# Fitting a nanobody to a methionine-rich patch

A surface of methionine, leucine and phenylalanine is hard to recognize precisely. These greasy side chains offer little for directional hydrogen bonds, and methionine is flexible enough to take many shapes. Such a patch, mostly helical and with a few polar residues, was the site in this nanobody design run against an SCP2 domain-containing protein from Brevibacillus.

Target sequence: MTVQETMAALADKINANPAGLEGLRAVFHFQLKDSGLFQITFSENAVSVVEGGPDEAACILEMSDSNFIKLVRGELNPTMAFMMGKLKVKGDLGLSLKLQSILQKYQ

Starting nanobody: QVQLQESGGGLVQAGGSLRLSCAASGRTFSIYAMGWFRQAPGKEREFVAAITWSGGTTYDADSVKGRFAISRDNAKNTVYLQMNSLKPEDTAVYYCAALRILRGADYEGIQMYWGQGTQVTVSS

This is the structural model for those sequences.
Amino acid sequence: MTVQETMAALADKINANPAGLEGLRAVFHFQLKDSGLFQITFSENAVSVVEGGPDEAACILEMSDSNFIKLVRGELNPTMAFMMGKLKVKGDLGLSLKLQSILQKYQ
Amino acid sequence: QVQLQESGGGLVQAGGSLRLSCAASGRTFSIYAMGWFRQAPGKEREFVAAITWSGGTTYDADSVKGRFAISRDNAKNTVYLQMNSLKPEDTAVYYCAALRILRGADYEGIQMYWGQGTQVTVSS
């Protein structure tokens, strides 16, 4: 699966049953090594994904494309990925942990 | 917070072995994922090995896979790095690290703590 397919599948799962978001309102940037910049926006009861970064993000996550796919699939422990340097976080670290909690609900 | 103290470093011939220890004090050791990192002169600190808080899973950098083994003893509040088949390229200051993440409504973020380091020198 590509990064784009992975993001689309994740967004579809969340939008089909957004209760797992628990009212999250935030903008994330994902800086992926080969695929470039993507923005994920949580609007309490929905998620949207766009290429680029049209809005200011409170949290920026940097990782390889393959590690992003593993993270979404629950195949990469984000705590250990952070410790190993495979995941870099800029901005609000608390939002990054909230995102991890949300991803676990939709795996 | 946790305090970490490394020991067991020293001078060793290439092909030799060392066992590093990292003693933890302060907070309950079993809530931390533990790791070893190293920094050679003029280089950035790099990941060596890590172990989950339960000890159930370990991770190794490719450069040390098969030669180094991380382990932990929660009863002694200690993490170990067994280093075998040492090479001159393994010469560095080795740091113990502890990582804790917090989840839930009273979120506090990622907490990472470092020891003071222990020198390992591998002569050819």

All structures and outcomes here were predicted by a model, and none was measured. Residues are numbered sequentially along each chain, without an antibody numbering scheme.

In the starting model, the binder's Ala33 (CDR1), Tyr59 (CDR2) and framework residues Phe37 and Phe47 together covered target Met80, Met83 and Met84. From CDR3, Leu99, Ile101, Ile110 and Met112 lay across target Thr79, Phe82, Met83 and Leu97. A script chose the replacements, all in the binder, and each mutant was compared with the baseline, meaning the best design so far.

1. Y59L replaced the CDR2 tyrosine that rested on target Met80 and Met84. The mutant scored below the baseline. It could not be placed reliably on the target. Aromatic rings pair well with methionine, and leucine may have lacked the breadth to cover both.

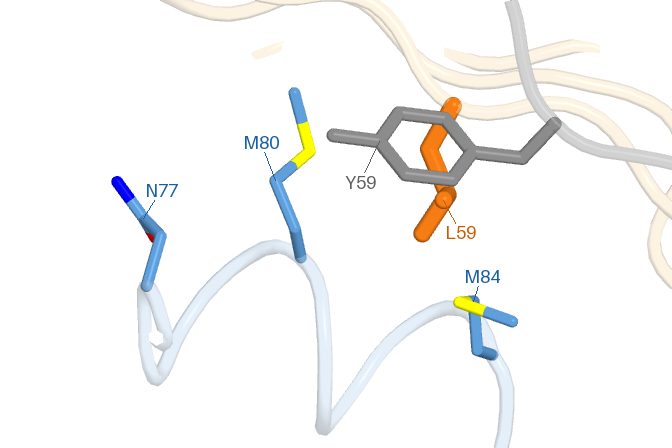
Y59L beside target Asn77, Met80 and Met84, with the old side chain in gray, the new one in orange and target residues in blue. These views use one predicted model apiece and draw its polar contacts as dashes; some don't hold up in repeat predictions, and the text doesn't count them.

2. I101L and Y107R changed CDR3, where Ile101 lay against target Thr79 and Leu97 and Tyr107 grazed Leu93 and Gly94. The calculation was essentially indifferent, and the baseline stayed. Leu101 kept the same partners, while Arg107 made no lasting contact, suggesting that the tyrosine's light touch mattered little.

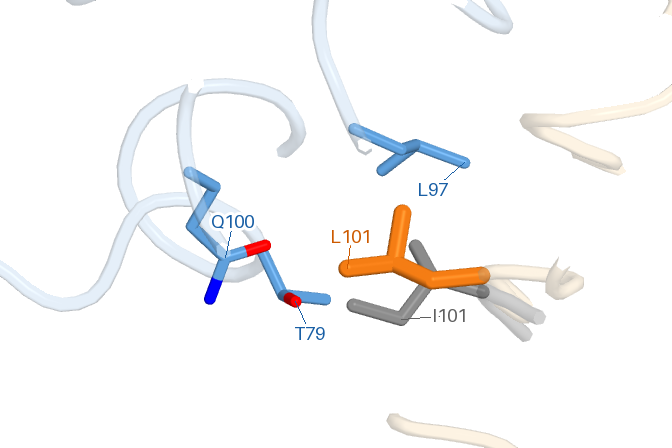
I101L with target Thr79, Leu97 and Gln100.

3. L99T, R103Y, Y107F and I110W came together in CDR3. Leu99 had contacted target Thr79, Phe82 and Met83, and Ile110 had contacted Phe82 and Leu97. Arg103 only brushed target Leu97, as Tyr107 did Leu93 and Gly94. The set was disfavored by the calculation. With no dependable pose, the loss could not be assigned to any one replacement.

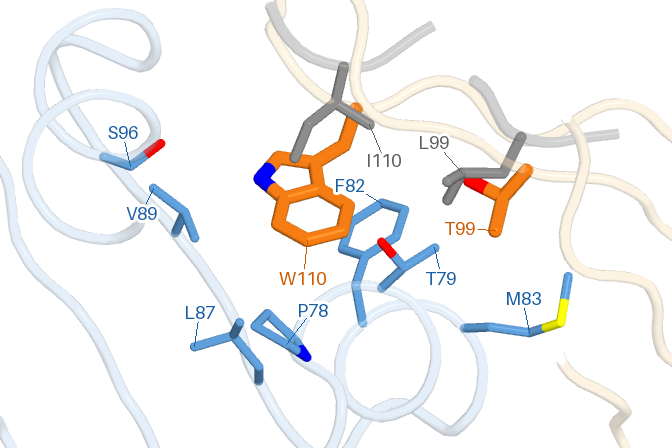
I110W and L99T among target residues including Thr79, Phe82 and Met83.

4. A50V, I51Y, A97I and Y107S altered residues with only glancing contacts: Ala50 with target Met80 and Met83, Ile51 with Met80, Ala97 with Met83, and Tyr107 with Leu93 and Gly94. The result was a predicted loss. The mutant's placement was uncertain, but the three enlarged side chains may have crowded the methionines.

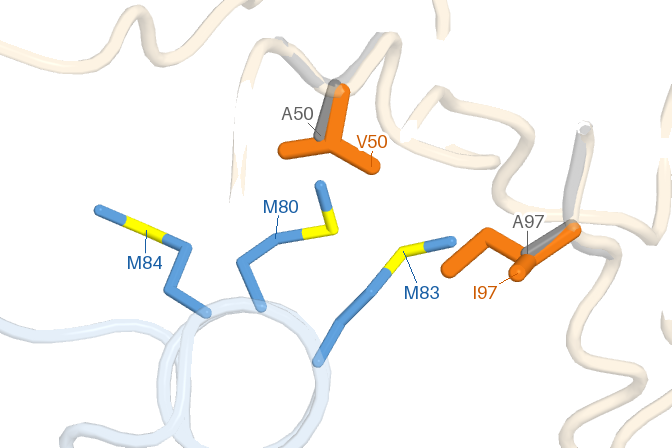
A50V and A97I, superimposed on the baseline pose, with target Met80, Met83 and Met84.

5. G35A added a methyl group to a CDR1 glycine at the edge of target Met83. This was predicted to impair binding. No convincing pose emerged. The position may have had no room for a side chain, or may have needed glycine's backbone freedom.

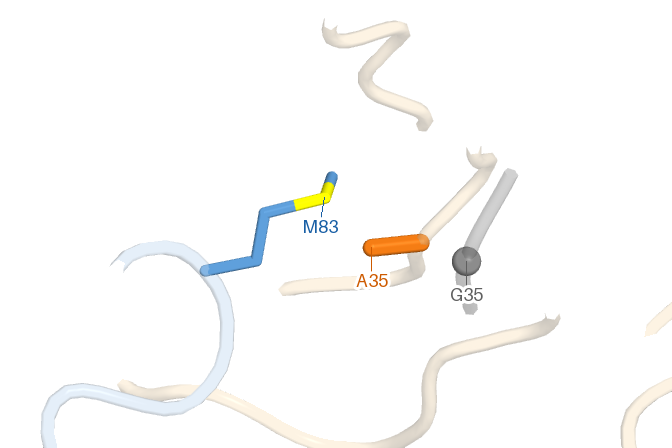
G35A next to target Met83.

6. G35L, Y59R, Y107F and I110L spanned all three CDRs. Tyr59 had covered target Met80 and Met84, and Ile110 had met Phe82 and Leu97. Gly35 just reached target Met83, and Tyr107 just reached Leu93 and Gly94. The mutant was inferior by the score. Its contacts were unresolved, though the earlier single replacements made positions 35 and 59 plausible causes.

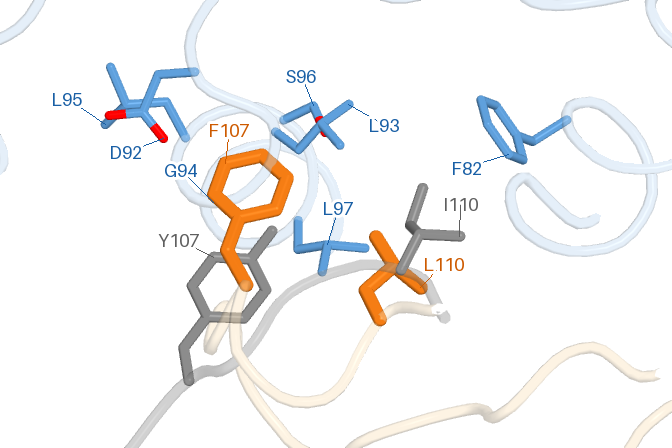
Y107F and I110L, overlaid on the baseline pose, near target Phe82, Leu93, Gly94 and Leu97.

7. Y107F alone removed the hydroxyl from the tyrosine that skimmed target Leu93 and Gly94. It scored about level with the baseline and was not kept. Although the pose was uncertain, the result suggested that Y107F had not driven the losses of the mutants containing it.

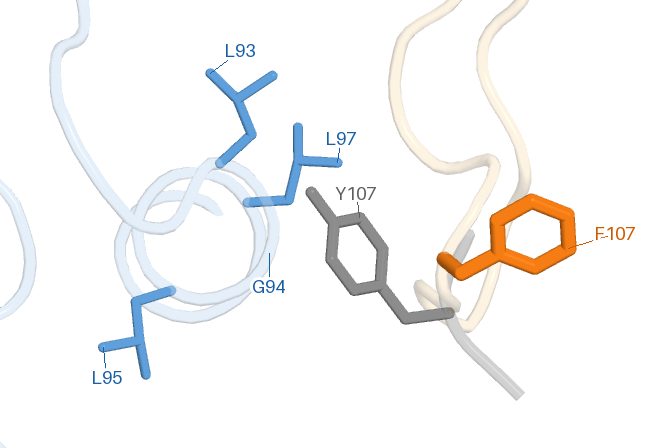
Y107F, placed on the baseline pose, with target Leu93, Gly94, Leu95 and Leu97.

8. A50T and I51L changed neighbors in CDR2, both lightly touching target Met80, with Ala50 also near Met83. The calculation disfavored the pair and gave no trustworthy pose. Threonine, like the earlier valine, branches close to the backbone and may have been too bulky at position 50, but neither was tested alone.

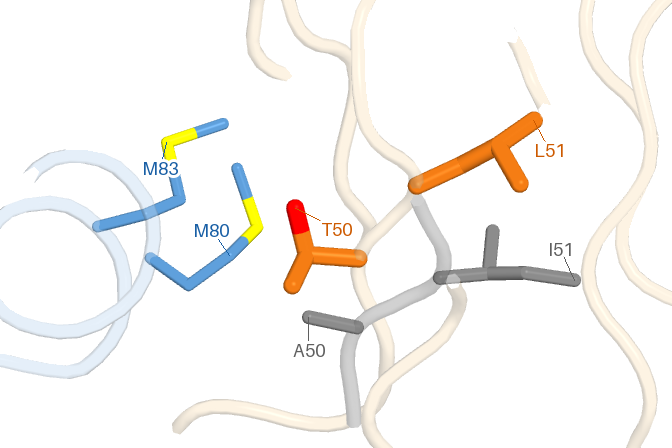
A50T and I51L with target Met80 and Met83.

9. Y59M, L99W, Y107F and I110V reached across the site. Tyr59 had sat on target Met80 and Met84, Leu99 on Thr79, Phe82 and Met83, and Ile110 on Phe82 and Leu97, with Tyr107 at the margin by Leu93 and Gly94. The mutant scored below the baseline. No reliable complex explained why, but every new side chain was hydrophobic, so greasiness alone appeared insufficient.

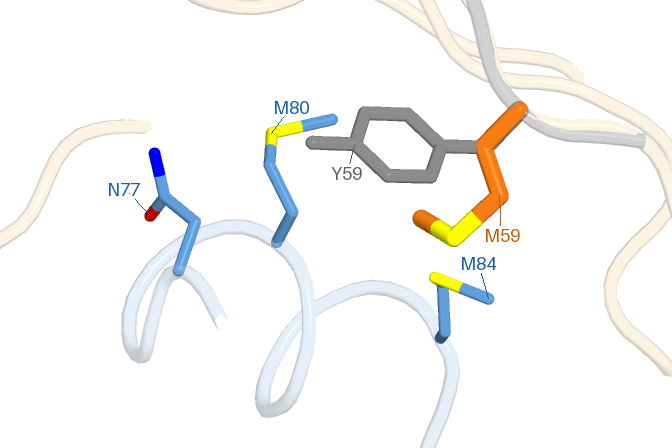
Y59M, superimposed on the baseline pose, with target Asn77, Met80 and Met84.

10. L99F and I110D replaced two CDR3 residues that shared target Phe82, with Leu99 also meeting Thr79 and Met83, and Ile110 meeting Leu97. A predicted loss followed, and the new contacts could not be established. Burying aspartate's charge against nonpolar residues would be costly, although the larger ring at position 99 could also have contributed.

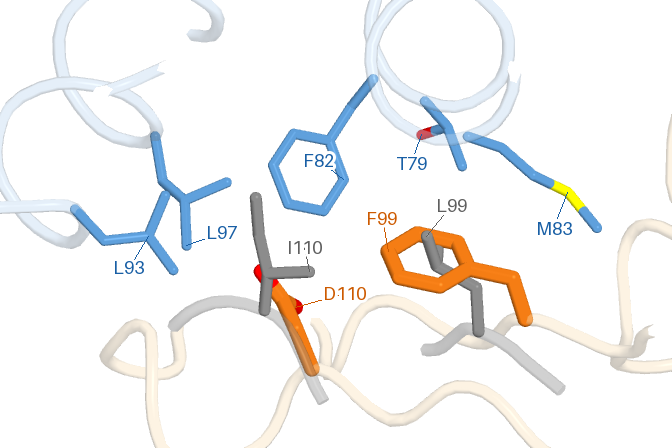
L99F and I110D with target Thr79, Phe82, Met83, Leu93 and Leu97.

11. G35F put an aromatic ring on the CDR1 glycine bordering target Met83. It proved inferior by the score, with no settled pose. Alanine and phenylalanine had now each been disfavored alone, and leucine in combination, supporting the inference that this position needed glycine.

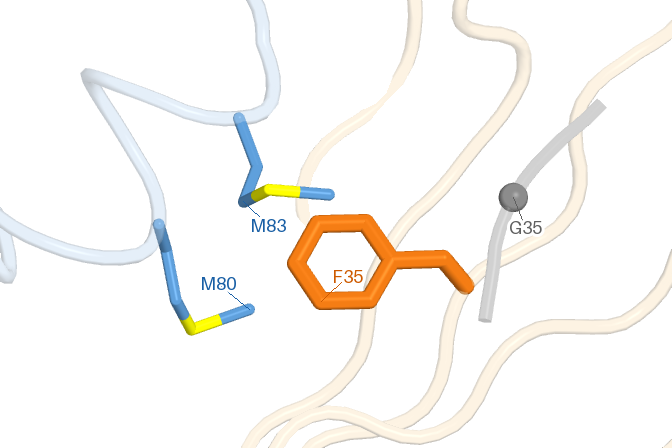
G35F near target Met80 and Met83.

12. I110W alone enlarged the CDR3 residue lying on target Phe82 and Leu97. It was predicted to improve binding and became the baseline. Trp110 kept both partners, reached target Pro78, Thr79, Leu87, Val89 and Ser96, and hydrogen-bonded to Thr79. The binder's Trp53 also gained contact with target Met80. The broad indole probably filled a hydrophobic recess that isoleucine had only partly occupied. In mutant 3, the accompanying replacements had apparently masked this benefit.

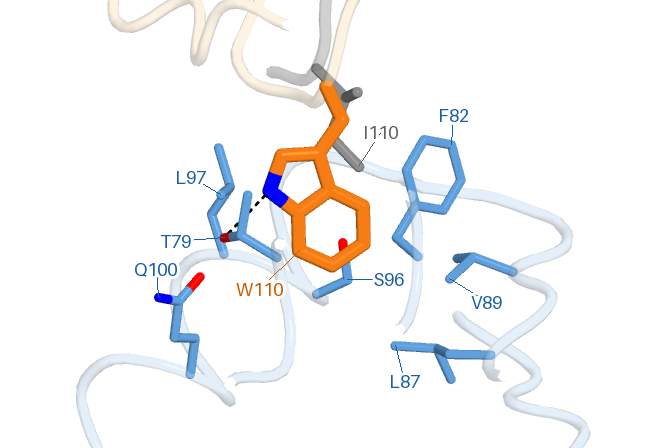
I110W among target Thr79, Phe82, Leu87, Val89, Ser96, Leu97 and Gln100.

13. L99R introduced a charge where leucine had nestled against target Thr79, Phe82 and Met83. The mutant scored below the new baseline. Its pose changed, with Arg99 lying against Phe82 and Met83 and hydrogen-bonding to their backbone. Those bonds presumably did not repay the cost of drawing a charged group out of water and disturbing leucine's fit.

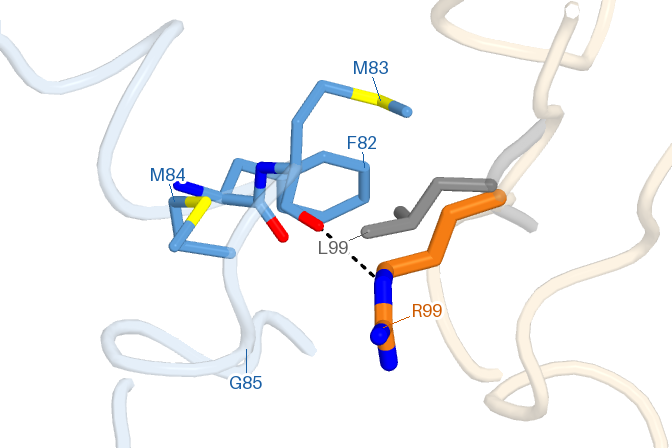
L99R, with the earlier binder overlaid on the mutant's pose, beside target Phe82, Met83, Met84 and Gly85.

14. W53T and W110I removed two tryptophans. Trp53 in CDR2 had leaned on target Thr79 and Met80, while Trp110 had occupied the recess around Phe82 and bonded to Thr79. The pair was disfavored by the calculation. Thr53 made no persistent contact, and Ile110 retained only Phe82. This agreed with the value of Trp110, though Trp53's share remained unknown.

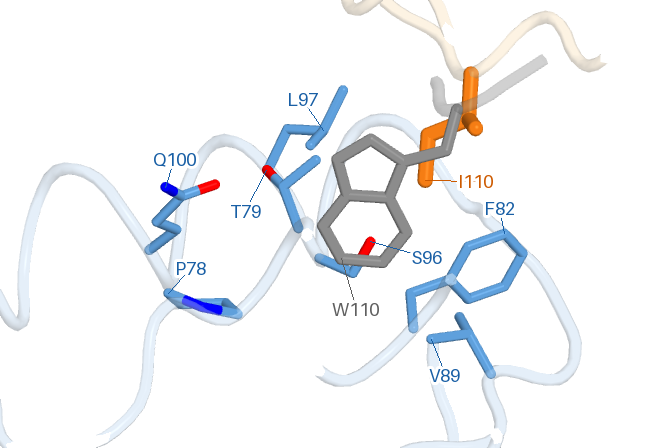
W110I with target residues including Pro78, Thr79, Phe82 and Leu97.

15. T52H and I101A changed a CDR2 threonine on target Met80 and the CDR3 isoleucine on Thr79 and Leu97. The mutant was superior by the score, and both replacements were carried forward. His52 stayed on Met80, while Ala101 only grazed Thr79. The binder's Ala33 and Ala50 settled against target Met83, and its Leu102 backbone bonded to Thr79. Meanwhile, Trp53 lost Met80, and Trp110 lost its packing and bond with Thr79. The gain may have come from this overall resettling, and neither replacement could be credited alone.

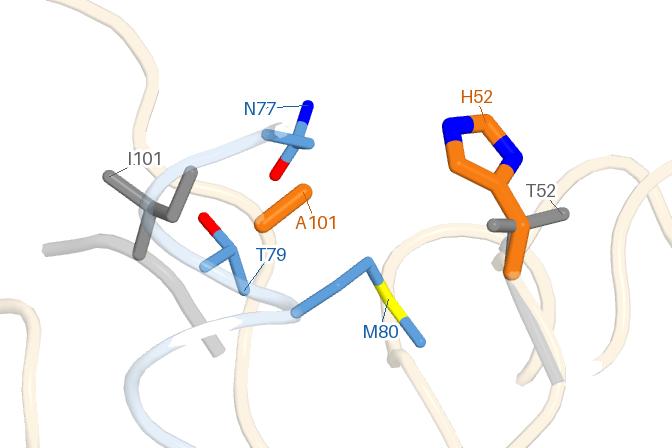
I101A and T52H, with the earlier binder overlaid on the mutant's pose, near target Asn77, Thr79 and Met80.

16. L102D, E108L, G109W and W110F reworked CDR3. Besides its backbone bond, Leu102 had touched target Leu97 and Gln100. Glu108 had no stable partner, and Gly109 brushed target Leu97. Trp110 had filled its recess, now hydrogen-bonded to target Ser96. The outcome was a large predicted loss. Asp102, Leu108 and Trp109 held no steady contacts, and Phe110 kept only target Phe82 and Leu93. Phenylalanine lacks the indole's reach and hydrogen-bond donor, a likely handicap, but losing Leu102 may also have mattered.

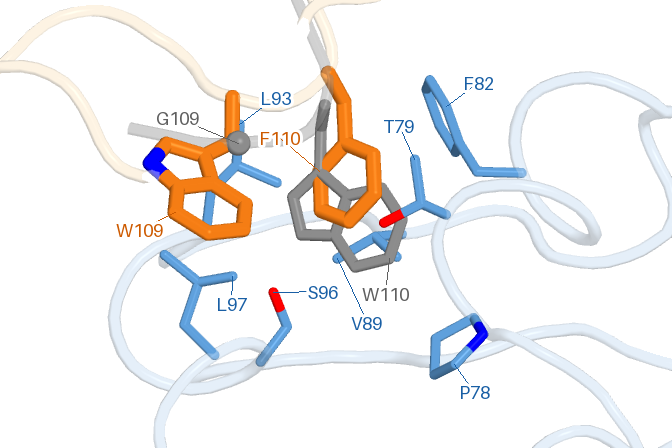
W110F and G109W among target residues including Phe82, Leu93, Ser96 and Leu97.

17. F29S, H52T, A101I and E108S combined two new serines with two reversions. Phe29 in CDR1 and Glu108 in CDR3 had no regular target contact, while His52 lay on target Met80 and Ala101 skimmed Thr79. The calculation favored this mutant, making it the baseline. Thr52 held Met80, Ile101 regained Thr79 and Leu97, and Ser108 formed a backbone-to-backbone hydrogen bond with target Gly94. The binder's Tyr32 bonded to target Asn77 and lay against Thr79 and Met80. In exchange, Trp53 left Thr79, and Leu102 lost its Thr79 bond and Leu97 contact. Ser29 had no consistent partner, so the serines may have acted through loop shape, though neither was isolated.

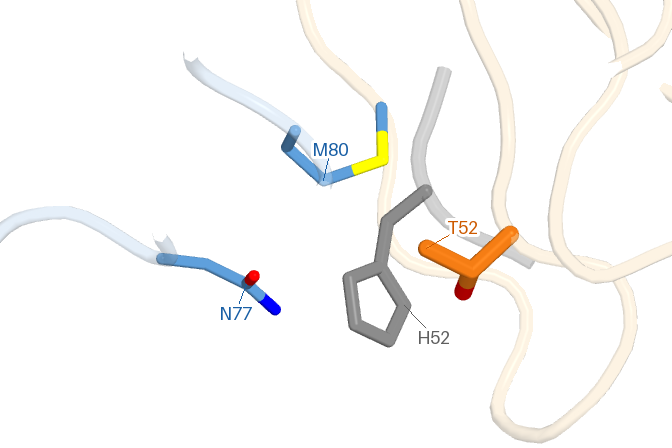
H52T with target Asn77 and Met80.

18. A50L and I101A enlarged the CDR2 alanine against target Met83 and trimmed the CDR3 isoleucine on Thr79 and Leu97. The mutant scored far below the baseline and had no credible pose. Because I101A had earlier been part of a gain, albeit in another background, crowding by Leu50 was the likelier cause.

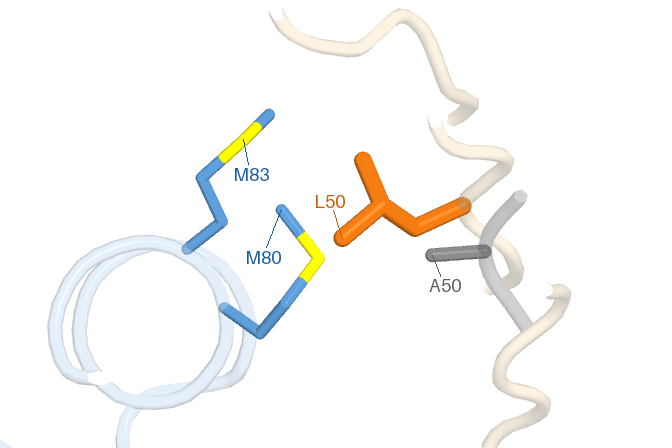
A50L beside target Met80 and Met83.

The best design was mutant 17, which differed from the start by F29S, E108S and I110W. It scored far above the starting nanobody, although its predicted interface was only moderately confident.

Final sequence: QVQLQESGGGLVQAGGSLRLSCAASGRTSSIYAMGWFRQAPGKEREFVAAITWSGGTTYDADSVKGRFAISRDNAKNTVYLQMNSLKPEDTAVYYCAALRILRGADYSGWQMYWGQGTQVTVSS

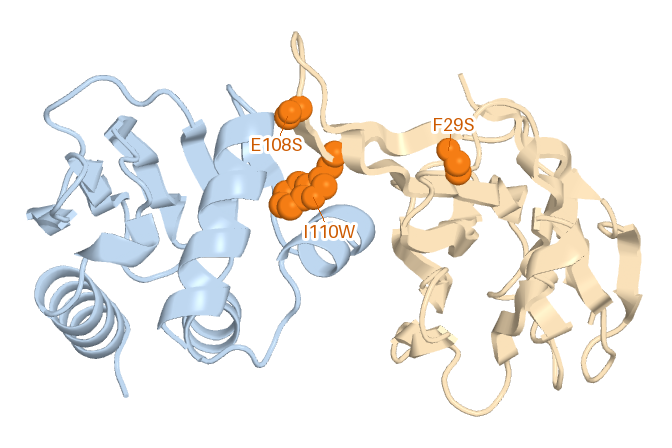
The whole final complex, with the target in pale blue, the binder in pale orange and side chains that differ from the start as orange spheres.

For this target, the predictions favored hydrophobic side chains matched in size to their places. The clearest gain came from tryptophan at binder position 110, reaching among target Pro78, Phe82, Leu87 and Leu97 while offering a hydrogen bond. Aliphatic Leu99 and Ile101 covered the area around target Thr79, with position 101 the more tolerant. The target's methionines were met by the binder's aromatic Tyr32, Phe47 and Tyr59, along with Ala33, Ala50, Thr52 and Met112. Hydrogen bonds from Tyr32 to target Asn77, and from the Ser108 backbone to target Gly94, supplemented this packing.

The calculations argued against any side chain tried at binder position 35, against trading the Tyr59 ring for leucine, and against arginine at 99. On the weaker evidence of combined replacements, they also disfavored enlarging Ala50 and putting a smaller or charged residue at 110.